# GIY-YIG domain-containing protein (Pseudonocardiaceae): nanobody interface notes

Target, GIY-YIG domain-containing protein from Pseudonocardiaceae: MSVYAYLVCDKNKRFMYLGKPVRDEDDSINRFSAGPGSNSANVELTKSLWKFLADNADGTFRVVYDHGREFDMITENYVEIGNDAIGAIDFPDYIRDWHG

Starting nanobody, numbered sequentially along the chain: QVQLVESGGGSVQAGGSLRLSCAASGTTSNYIVMGWFRQAPGKEREGVAALFIQSGTTYYADSVKGRFTVSLDNAKNTVYLQMNSLKPEDTALYYCAALVLHEISFDADLFLLYWGQGTQVTVSA

A model of the two together, with the target as the first chain:
Amino acid sequence: MSVYAYLVCDKNKRFMYLGKPVRDEDDSINRFSAGPGSNSANVELTKSLWKFLADNADGTFRVVYDHGREFDMITENYVEIGNDAIGAIDFPDYIRDWHG
Amino acid sequence: QVQLVESGGGSVQAGGSLRLSCAASGTTSNYIVMGWFRQAPGKEREGVAALFIQSGTTYYADSVKGRFTVSLDNAKNTVYLQMNSLKPEDTALYYCAALVLHEISFDADLFLLYWGQGTQVTVSA
């Protein structure tokens, strides 16, 4: 059973897919996995995360999980980054015009 | 609770090199990603390079790829930016930033974004 993590900025009503958390023995997060895929997917996620932090630098962040009790409210009311669904922005589109 | 202190900025002629440091301090923290932004006068802040602390995955802006290297010294909780083949367009105030996990709760984890005060890099033609 997979659990997916999202970084949420409530001030700007934006959230972005982080992938599956991979944790060390002490429960610290080792990395976020975008699933079985190439290093380019991890670089794309890292670039998108860096842009997301810049775009939302005026806010605070939390991570929510797709099994959490408020996930439906966030998906219904916030703009998603990292999904190709209608109303969301996938990673390539998100970073296309961002030169760094 | 967390402080980021940059150093290593300065003036250099085009083609030169500089190494920026960002030392992270605090009583405890799970650092998730650290890296660098820059902002030149009259321009938007732009990302330069980032590193996921535990996995070592890196990202570089296209304009710096091949010239800049981000790296981590685990023993000192310090991230570096090695800047080679510097160009006048690299002139900017360089900021260290870190996303830090502070609290685990059943509903959500608390992450905070920290910024350094910035260090000036000036590259003359």
């Amino acid at each position: 059973m997979s659990v997916y993590a999202y970084l949420v900025c409530d001030k700007n009503k934006r959230f972005m897919y982080l992938g599956k958390p991979v944790r060390d023995e002490d429960d610290s997060i080792n990395r976020f996995s975008a699933g079985p895929g190439s290093n380019s997917a991890n670089v794309e996620l890292t670039k998108s995360l860096w842009k997301f932090l810049a775009d939302n630098a005026d806010g605070t962040f939390r991570v929510v999980y797709d099994h959490g009790r408020e996930f439906d409210m966030i998906t219904e009311n916030y703009v998603e980054i990292g999904n190709d669904a209608i109303g969301a922005i996938d990673f390539p589109d998100y970073i296309r015009d961002w030169h760094g | 609770q967390v402080q980021l202190v940059e150093s290593g900025g300065g003036s250099v002629q085009a083609g030169g090199s500089l190494r920026l440091s960002c030392a992270a301090s605090g009583t405890t923290s799970n650092y998730i990603v650290m890296g660098w932004f820059r902002q030149a006068p009259g321009k938007e802040r732009e990302g330069v390079a980032a590193l996921f602390i535990q996995s070592g995955t890196t990202y570089y802006a296209d304009s710096v790829k091949g010239r800049f290297t981000v790296s981590l010294d685990n023993a000192k909780n310090t991230v570096y930016l090695q800047m080679n083949s510097l160009k006048p367009e690299d002139t900017a105030l360089y900021y260290c930033a870190a996303l830090v996990l502070h609290e685990i709760s059943f509903d959500a984890d608390l992450f905070l974004l920290y910024w350094g005060q910035g260090t000036q890099v000036t590259v003359s033609a």

All structures and binding effects described here are computed predictions; no experiment has tested them.

## CDR3 beside R23, V63 and Y65

A change is made to the binder: D109Y. In the starting design, which is the first running best, D109 sits in CDR3. It forms a salt bridge with the target's R23, pairs backbone to backbone with V63 and hydrogen-bonds to Y65. The predicted outcome for binding is a decline, so D109 stays. The modelled complex is too uncertain to say what Y109 touches. A likely reason is size: a large aromatic ring replaces a compact side chain.

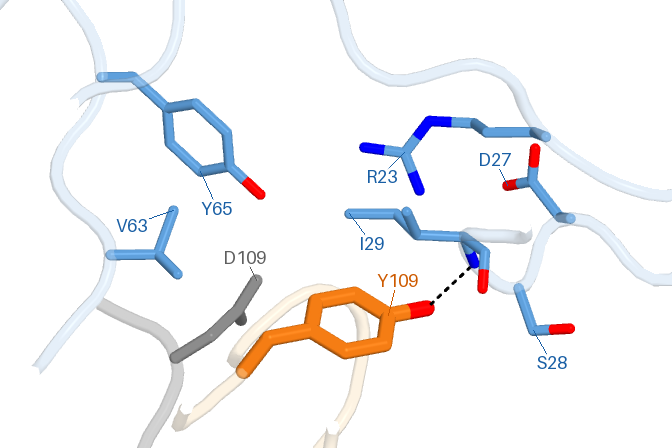
Close-up of D109Y, with the old side chain in gray, the new one in orange and target residues R23, D27, S28, I29, V63 and Y65 in blue. These views use one predicted model apiece and draw its polar contacts as dashes; only those that persist from model to model count as bonds in the text.

The next variant is V33T + Y59K + D109G. V33, in CDR1, packs against the target's L49 and W50. Y59, in CDR2, lies against T46, K47, W50 and W98, and D109 has the contacts just described. The variant's affinity probably sinks far below the running best, which is left unchanged. None of the three new residues has a reliable modelled position. K59 gives up an aromatic ring and adds positive charge near the target's K47, which may hurt, but the three effects cannot be separated.

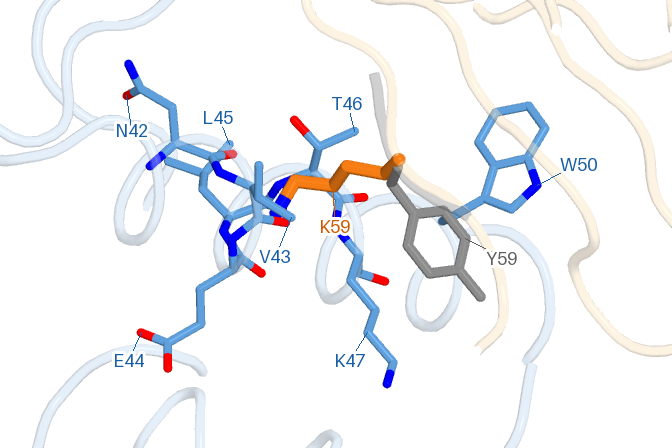
Close-up of Y59K, with the variant laid onto the earlier design's pose, near target residues N42, V43, E44, L45, T46, K47 and W50.

Two CDR3 substitutions come together in D109E + F111Y. D109 holds R23, V63 and Y65 as before. F111 pairs with the target's F61 through its backbone, and its ring packs on F61 and V63. The likely effect of D109E + F111Y is that binding gets neither stronger nor weaker, and the running best stays in place. E109 keeps the salt bridge with R23 and the hydrogen bond to Y65, but its backbone pairing with V63 is no longer seen. Y111 keeps its backbone bond to F61 and also reaches L7 and R62. Both swaps preserve the general character of the side chain, acidic in one case and aromatic in the other, which probably explains the small effect.

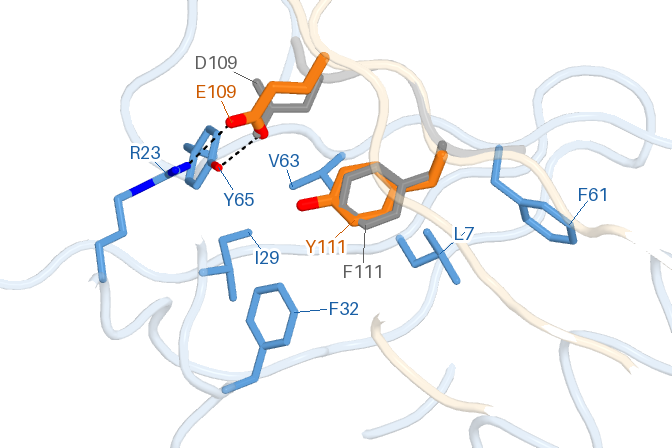
Close-up of F111Y and D109E, with target residues L7, R23, I29, F32, F61, V63 and Y65.

## The W50 face and the F61 strand

The variant A50I + Y59W + D107L spans CDR2 and CDR3. A50 is a small residue packed on the target's W50, Y59 covers T46, K47, W50 and W98, and D107 forms a salt bridge with R69. Against the target, this variant is predicted to perform much worse than the running best, and it is set aside. No trustworthy placement emerges for any of the new side chains. Extra bulk at positions 50 and 59, both facing W50, may be hard to accommodate. The loss of the negative charge at 107 could also contribute, and nothing here isolates either effect.

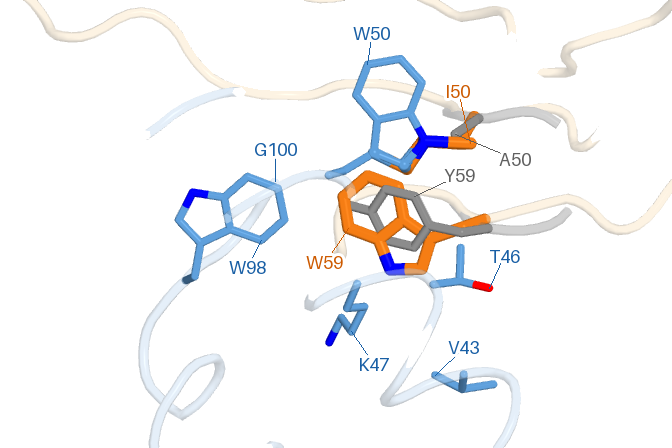
Close-up of Y59W and A50I, with target residues V43, T46, K47, W50, W98 and G100.

F111M is a single substitution in CDR3. F111 bonds to F61 through its backbone and packs on F61 and V63. Binding affinity following F111M turns out much higher, by prediction, and M111 is carried forward. It keeps the backbone bond and the packing on F61 and V63, and adds contacts with L7 and F32. Nearby, L99 gains L49, L101 gains F32 and Q54 gains a hydrogen bond to N30. A few contacts elsewhere drop out, including V33 with L49. The likely reason is that a flexible, nonpolar side chain suits these mostly hydrophobic neighbors.

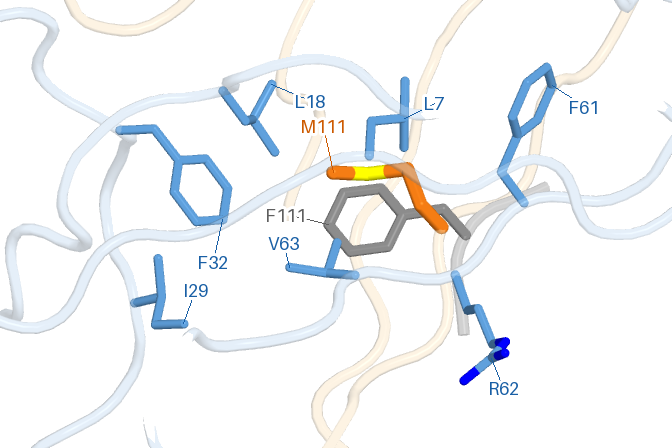
Close-up of F111M, with target residues L7, L18, I29, F32, F61, R62 and V63.

Next comes V33L + H102Y. In the new running best, V33 packs on the target's W50, while H102, in CDR3, has no steady contact with the target. With V33L + H102Y, predicted binding comes out about equal to the running best, and neither substitution is kept. L33 stays on W50 and adds L53, while Y102 still finds no steady partner. L99 loses L49 and E103 loses S28, so small gains and losses may simply offset each other.

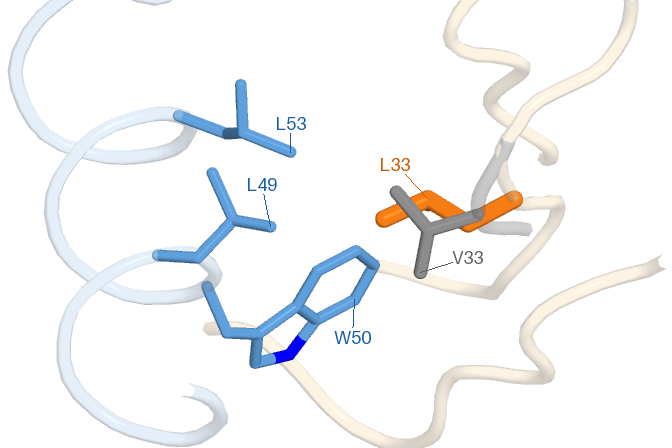
Close-up of V33L, with target residues L49, W50 and L53.

A change is made to the binder: D109F. In the running best, D109 pairs with V63 through its backbone, and it hydrogen-bonds to Y65 and packs on it; the salt bridge with R23 is no longer present. The predicted outcome for binding is a large decline, and D109 is retained. F109 keeps the backbone pairing and packs on I29, V63 and Y65, while D107 picks up a salt bridge with R23. These contacts do not account for so large a drop. As with Y109, the bulk of an aromatic ring is a plausible cause.

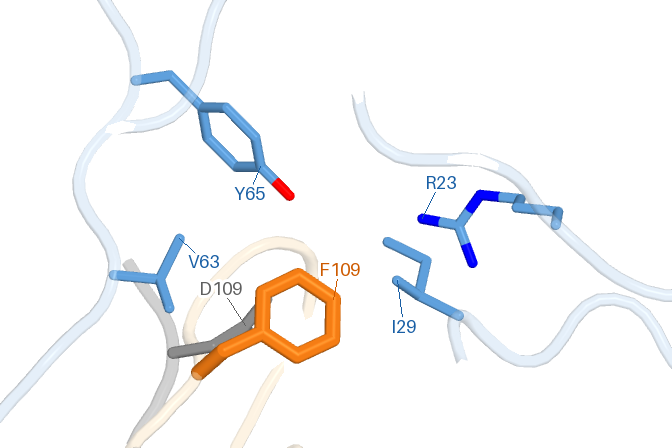
Close-up of D109F, with target residues R23, I29, V63 and Y65.

## CDR2 along the N42 to W50 helix

The variant V33L + F52Y + Q54G changes CDR1 and two CDR2 positions. V33 packs on W50, F52 packs on T46 and L49, and Q54 hydrogen-bonds to N30 while lying against N30 and R31. Its affinity probably stays level with the running best, which is not replaced. L33 packs on L49 and W50. Y52 keeps L49, loses T46 and hydrogen-bonds through its side chain to the backbone of F32. G54 has almost nothing left to offer N30 and R31. The new polar contact may compensate for what is lost at 54, though the substitutions are not separated.

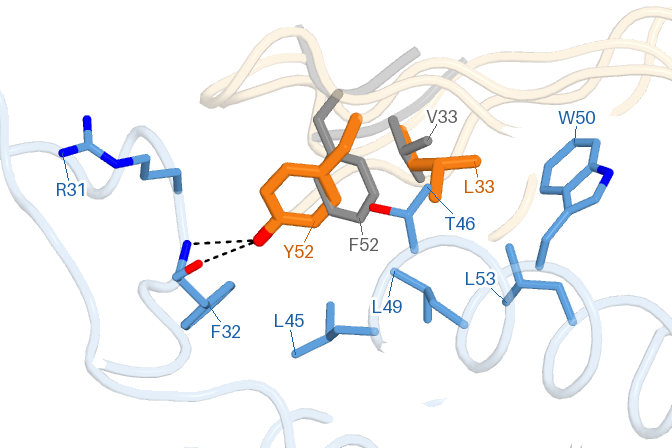
Close-up of F52Y and V33L, with target residues R31, F32, L45, T46, L49, W50 and L53.

In F52Y + Q54A + D109V, the old F52 and Q54 have the contacts just given, and D109 pairs with V63 and touches Y65. The likely effect of F52Y + Q54A + D109V is that binding gets stronger, and all three substitutions are carried forward. Y52 again bonds to the backbone of F32 and packs on L49. A54 packs on R31, and V109 keeps its backbone pairing with V63 while packing on I29 and V63. A compact, nonpolar V suits those two neighbors, but the gain belongs to the set, not to any one member.

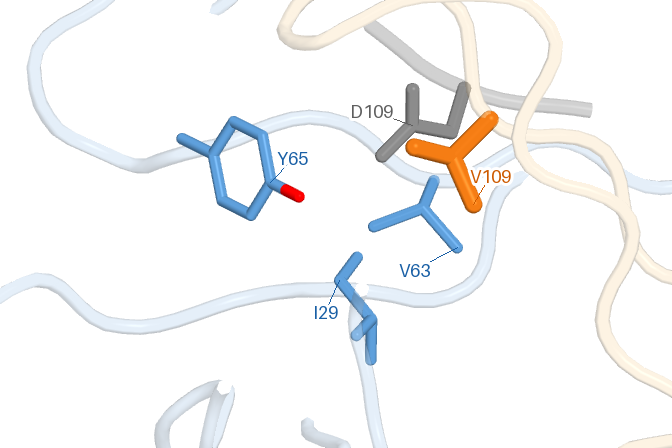
Close-up of D109V, with target residues I29, V63 and Y65.

The variant Y59N + F106L pairs a CDR2 substitution with one in CDR3. Y59 lies against T46, K47, W50 and W98, and F106 packs on R23. Against the target, Y59N + F106L is predicted to perform worse than the running best, and both old residues stay. N59 hydrogen-bonds to T46 and to the backbone of K47, but it no longer reaches W50 or W98. L106 makes only marginal contact with R23 and Y65. The lost aromatic packing at 59 probably matters, although L106 may share the blame.

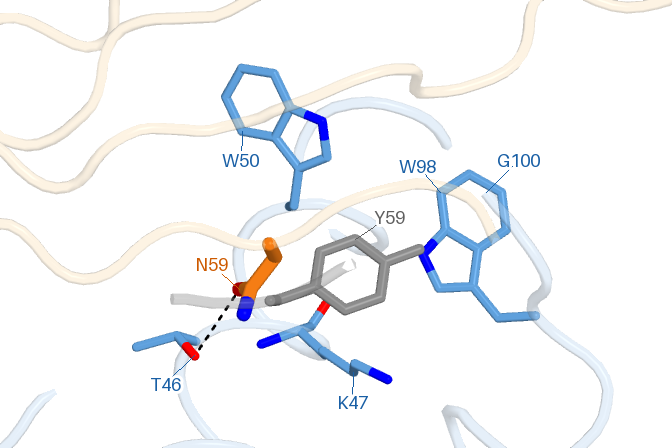
Close-up of Y59N, with target residues T46, K47, W50, W98 and G100.

V33L + T57V + E103Q touches all three CDRs. V33 packs on L49 and W50, and T57 on N42 and V43. E103 forms a salt bridge with R23, hydrogen-bonds to the backbone of I29 and packs on I29. Binding affinity following V33L + T57V + E103Q turns out lower, by prediction, and the running best stands. L33 has the same partners as V33, and V57 adds T46. Q103 keeps its bond to the I29 backbone but, being neutral, cannot form the salt bridge. That loss is a reasonable suspect, though the substitutions came together.

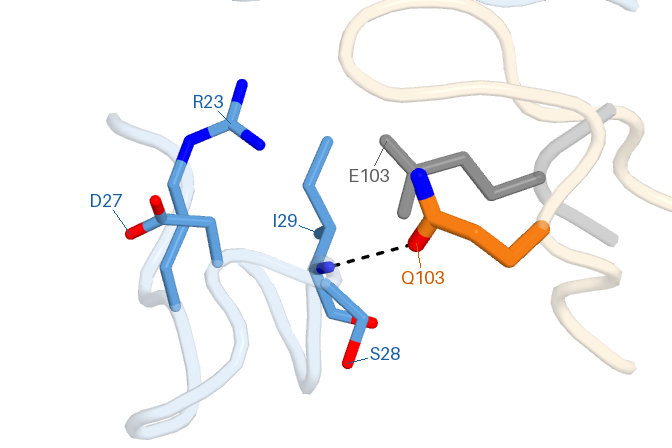
Close-up of E103Q, with target residues R23, D27, S28 and I29.

T57A tests one CDR2 position alone. T57 packs on the target's N42 and V43. With T57A, predicted binding comes out weaker than for the running best, so T57 remains. A57 has no steady contact with the target. The shorter side chain probably leaves N42 and V43 without a partner.

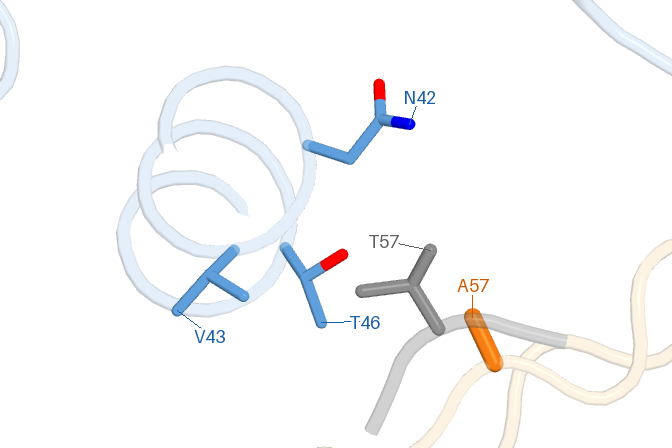
Close-up of T57A, with target residues N42, V43 and T46.

## The nonpolar center around L49, L53 and F61

A change is made to the binder: V33Y + A50W + M111H. V33 packs on the target's L49 and W50, and the binder's A50 also packs on the target's W50. M111 contacts L7, F32 and V63 and bonds to F61 through its backbone. The predicted outcome for binding is a large decline, and none of the three is adopted. The new residues cannot be placed with confidence. Two much larger side chains near W50 and a polar H among nonpolar neighbors are all plausible causes, with no way to rank them.

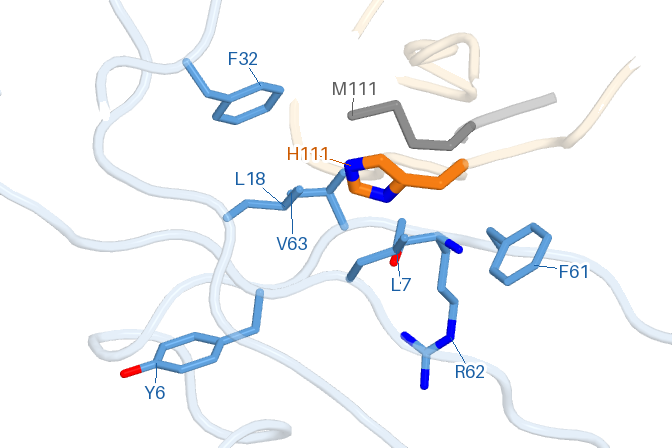
Close-up of M111H, with the variant laid onto the earlier design's pose, near target residues Y6, L7, L18, F32, F61, R62 and V63.

Y52F + L113M combines CDR2 and CDR3. Y52 hydrogen-bonds to the backbone of F32 and packs on L49, while L113 packs on L53, A57 and F61. The variant's affinity probably sinks far below the running best, and Y52 and L113 are retained. F52 packs on T46 and L49 but has no hydroxyl to bond with. M113 keeps only L53. I32 also loses F32, and V33 loses L49. Either substitution could be responsible.

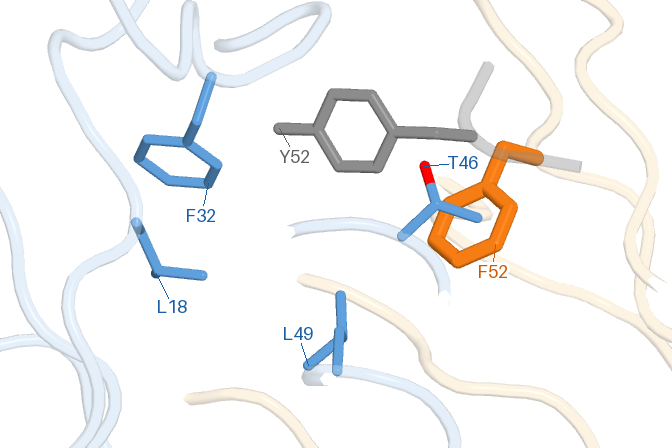
Close-up of Y52F, with target residues L18, F32, T46 and L49.

L99W is a lone substitution in CDR3, where L99 packs on the target's L53. The likely effect of L99W is that binding gets much weaker, and L99 is kept. The model offers no dependable position for W99. The probable reason is size, since W is far larger than the L it replaces.

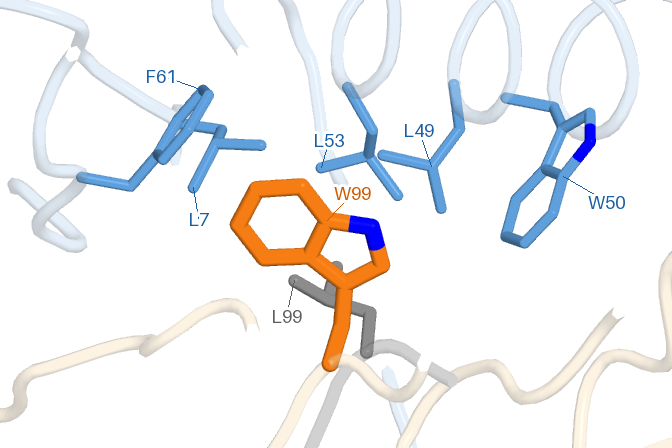
Close-up of L99W, with target residues L7, L49, W50, L53 and F61.

## The K47, W50 and W98 patch

The variant Y59F + L101M makes two conservative swaps. Y59 packs on T46, K47, W50 and W98, and L101, in CDR3, packs on I29 and F32. Against the target, Y59F + L101M is predicted to perform better than the running best, and both substitutions are carried forward. F59 keeps K47, W50 and W98 and gives up only T46, while M101 holds the same two partners as L101. A49 gains a backbone hydrogen bond to W50, and D62 now packs on H99. A ring without a hydroxyl may suit this largely nonpolar patch, but the share owed to M101 is unknown.

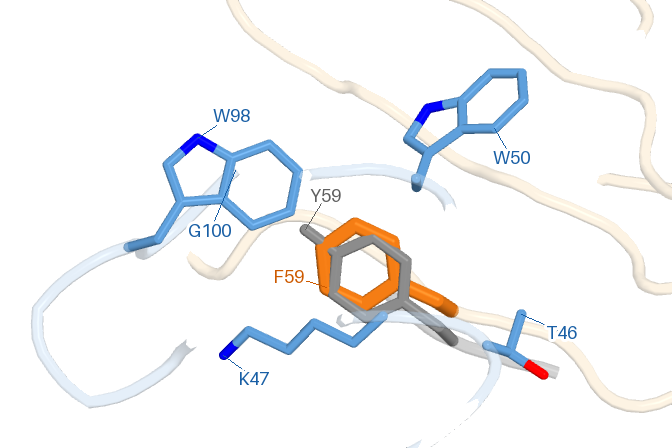
Close-up of Y59F, with target residues T46, K47, W50, W98 and G100.

In Y52F + F59H + L99M, the old Y52 now packs on L49 alone, F59 on K47, W50 and W98, and L99 on L53. Binding affinity following Y52F + F59H + L99M turns out much lower, by prediction, and the running best is unchanged. H59 hydrogen-bonds to T46 and to the backbone of K47, but leaves W50 and W98. F52 reaches T46, L49 and W50, and M99 touches L7, L53 and F61. With so many new contacts, the size of the drop is not fully explained; the loss of nonpolar packing at 59 is one likely part.

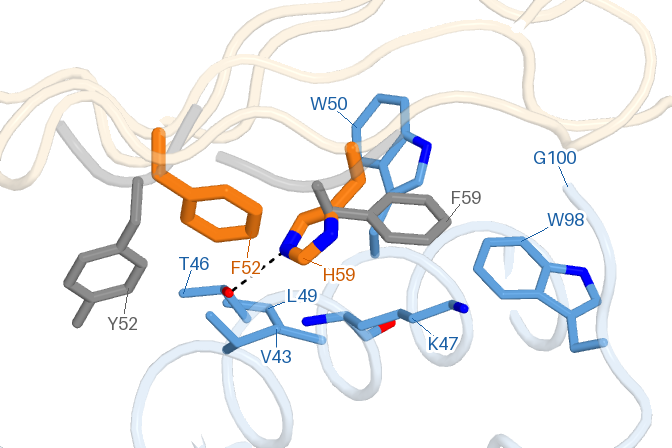
Close-up of F59H and Y52F, with target residues V43, T46, K47, L49, W50, W98 and G100.

F59D + L110I + L113I changes one CDR2 residue and two in CDR3. F59 packs on K47, W50 and W98, L110 just grazes F61 and R62, and L113 packs on L53, A57 and F61. With F59D + L110I + L113I, predicted binding comes out much weaker than for the running best, and nothing is carried forward. D59 forms a salt bridge with K47 but loses both tryptophans. I110 remains peripheral, and I113 no longer touches A57. The new charge pair probably does not repay the lost aromatic packing, though the position 113 change may add to the decline.

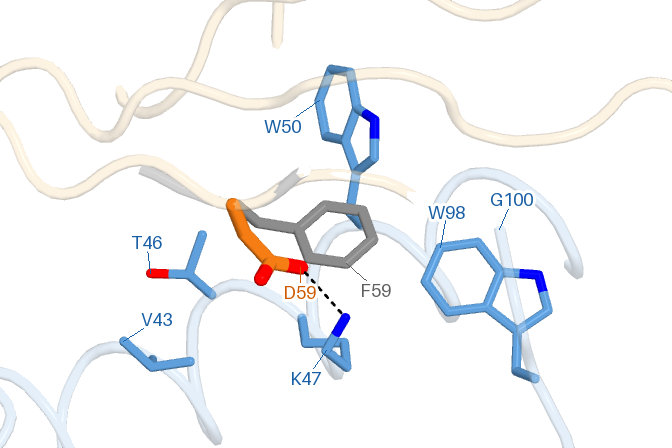
Close-up of F59D, with target residues V43, T46, K47, W50, W98 and G100.

The overall best is therefore the running best that carries F52Y, Q54A, Y59F, L101M, D109V and F111M, and it is predicted to bind far better than the starting design.

Final nanobody: QVQLVESGGGSVQAGGSLRLSCAASGTTSNYIVMGWFRQAPGKEREGVAALYIASGTTFYADSVKGRFTVSLDNAKNTVYLQMNSLKPEDTALYYCAALVMHEISFDAVLMLLYWGQGTQVTVSA

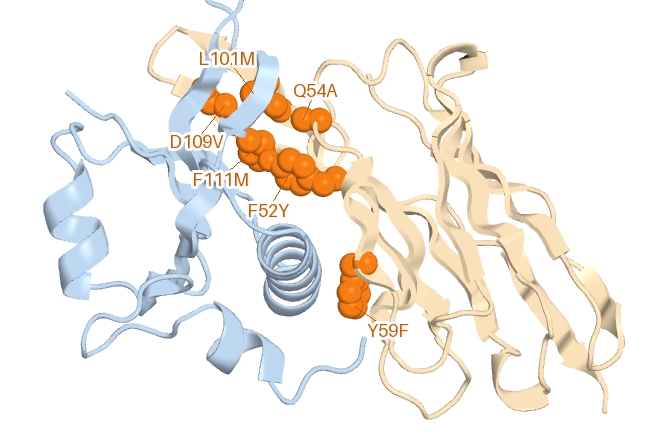
The whole final complex, with the target in pale blue, the binder in pale orange and the side chains that differ from the start shown as orange spheres.

## What this target wants from a binder

The predictions favor a mostly nonpolar CDR3 core. Position 111 carries the clearest gain: a flexible, nonpolar M among L7, F32, F61 and V63, with its backbone bonded to F61. Position 99 favors L against L53, and W there is predicted to be costly. L113 is best left alone, since M and I appear only in much weaker combinations. At 109, a compact V beside I29 and V63 belongs to an improved set, while the aromatics Y and F are predicted to hurt on their own.

Position 59 favors an aromatic ring over K47, W50 and W98. F and Y both serve, while variants with K, W, N, H or D there all decline, always alongside other substitutions. Polar bonds to T46 or K47 do not appear to make up for losing the tryptophans.

Position 57 needs enough side chain to reach N42 and V43, so A is disfavored. Y52 is the safer choice over F, although its hydrogen bond to F32 is not a constant feature. Small residues suit position 50, and V or L seems tolerable at 33; larger or more polar choices appear only in declining combinations. An acidic E103 facing R23 also looks worth keeping, with less certainty.

The main things to avoid are bulky aromatics at 99 and 109, and trading the ring at 59 for charge or polarity.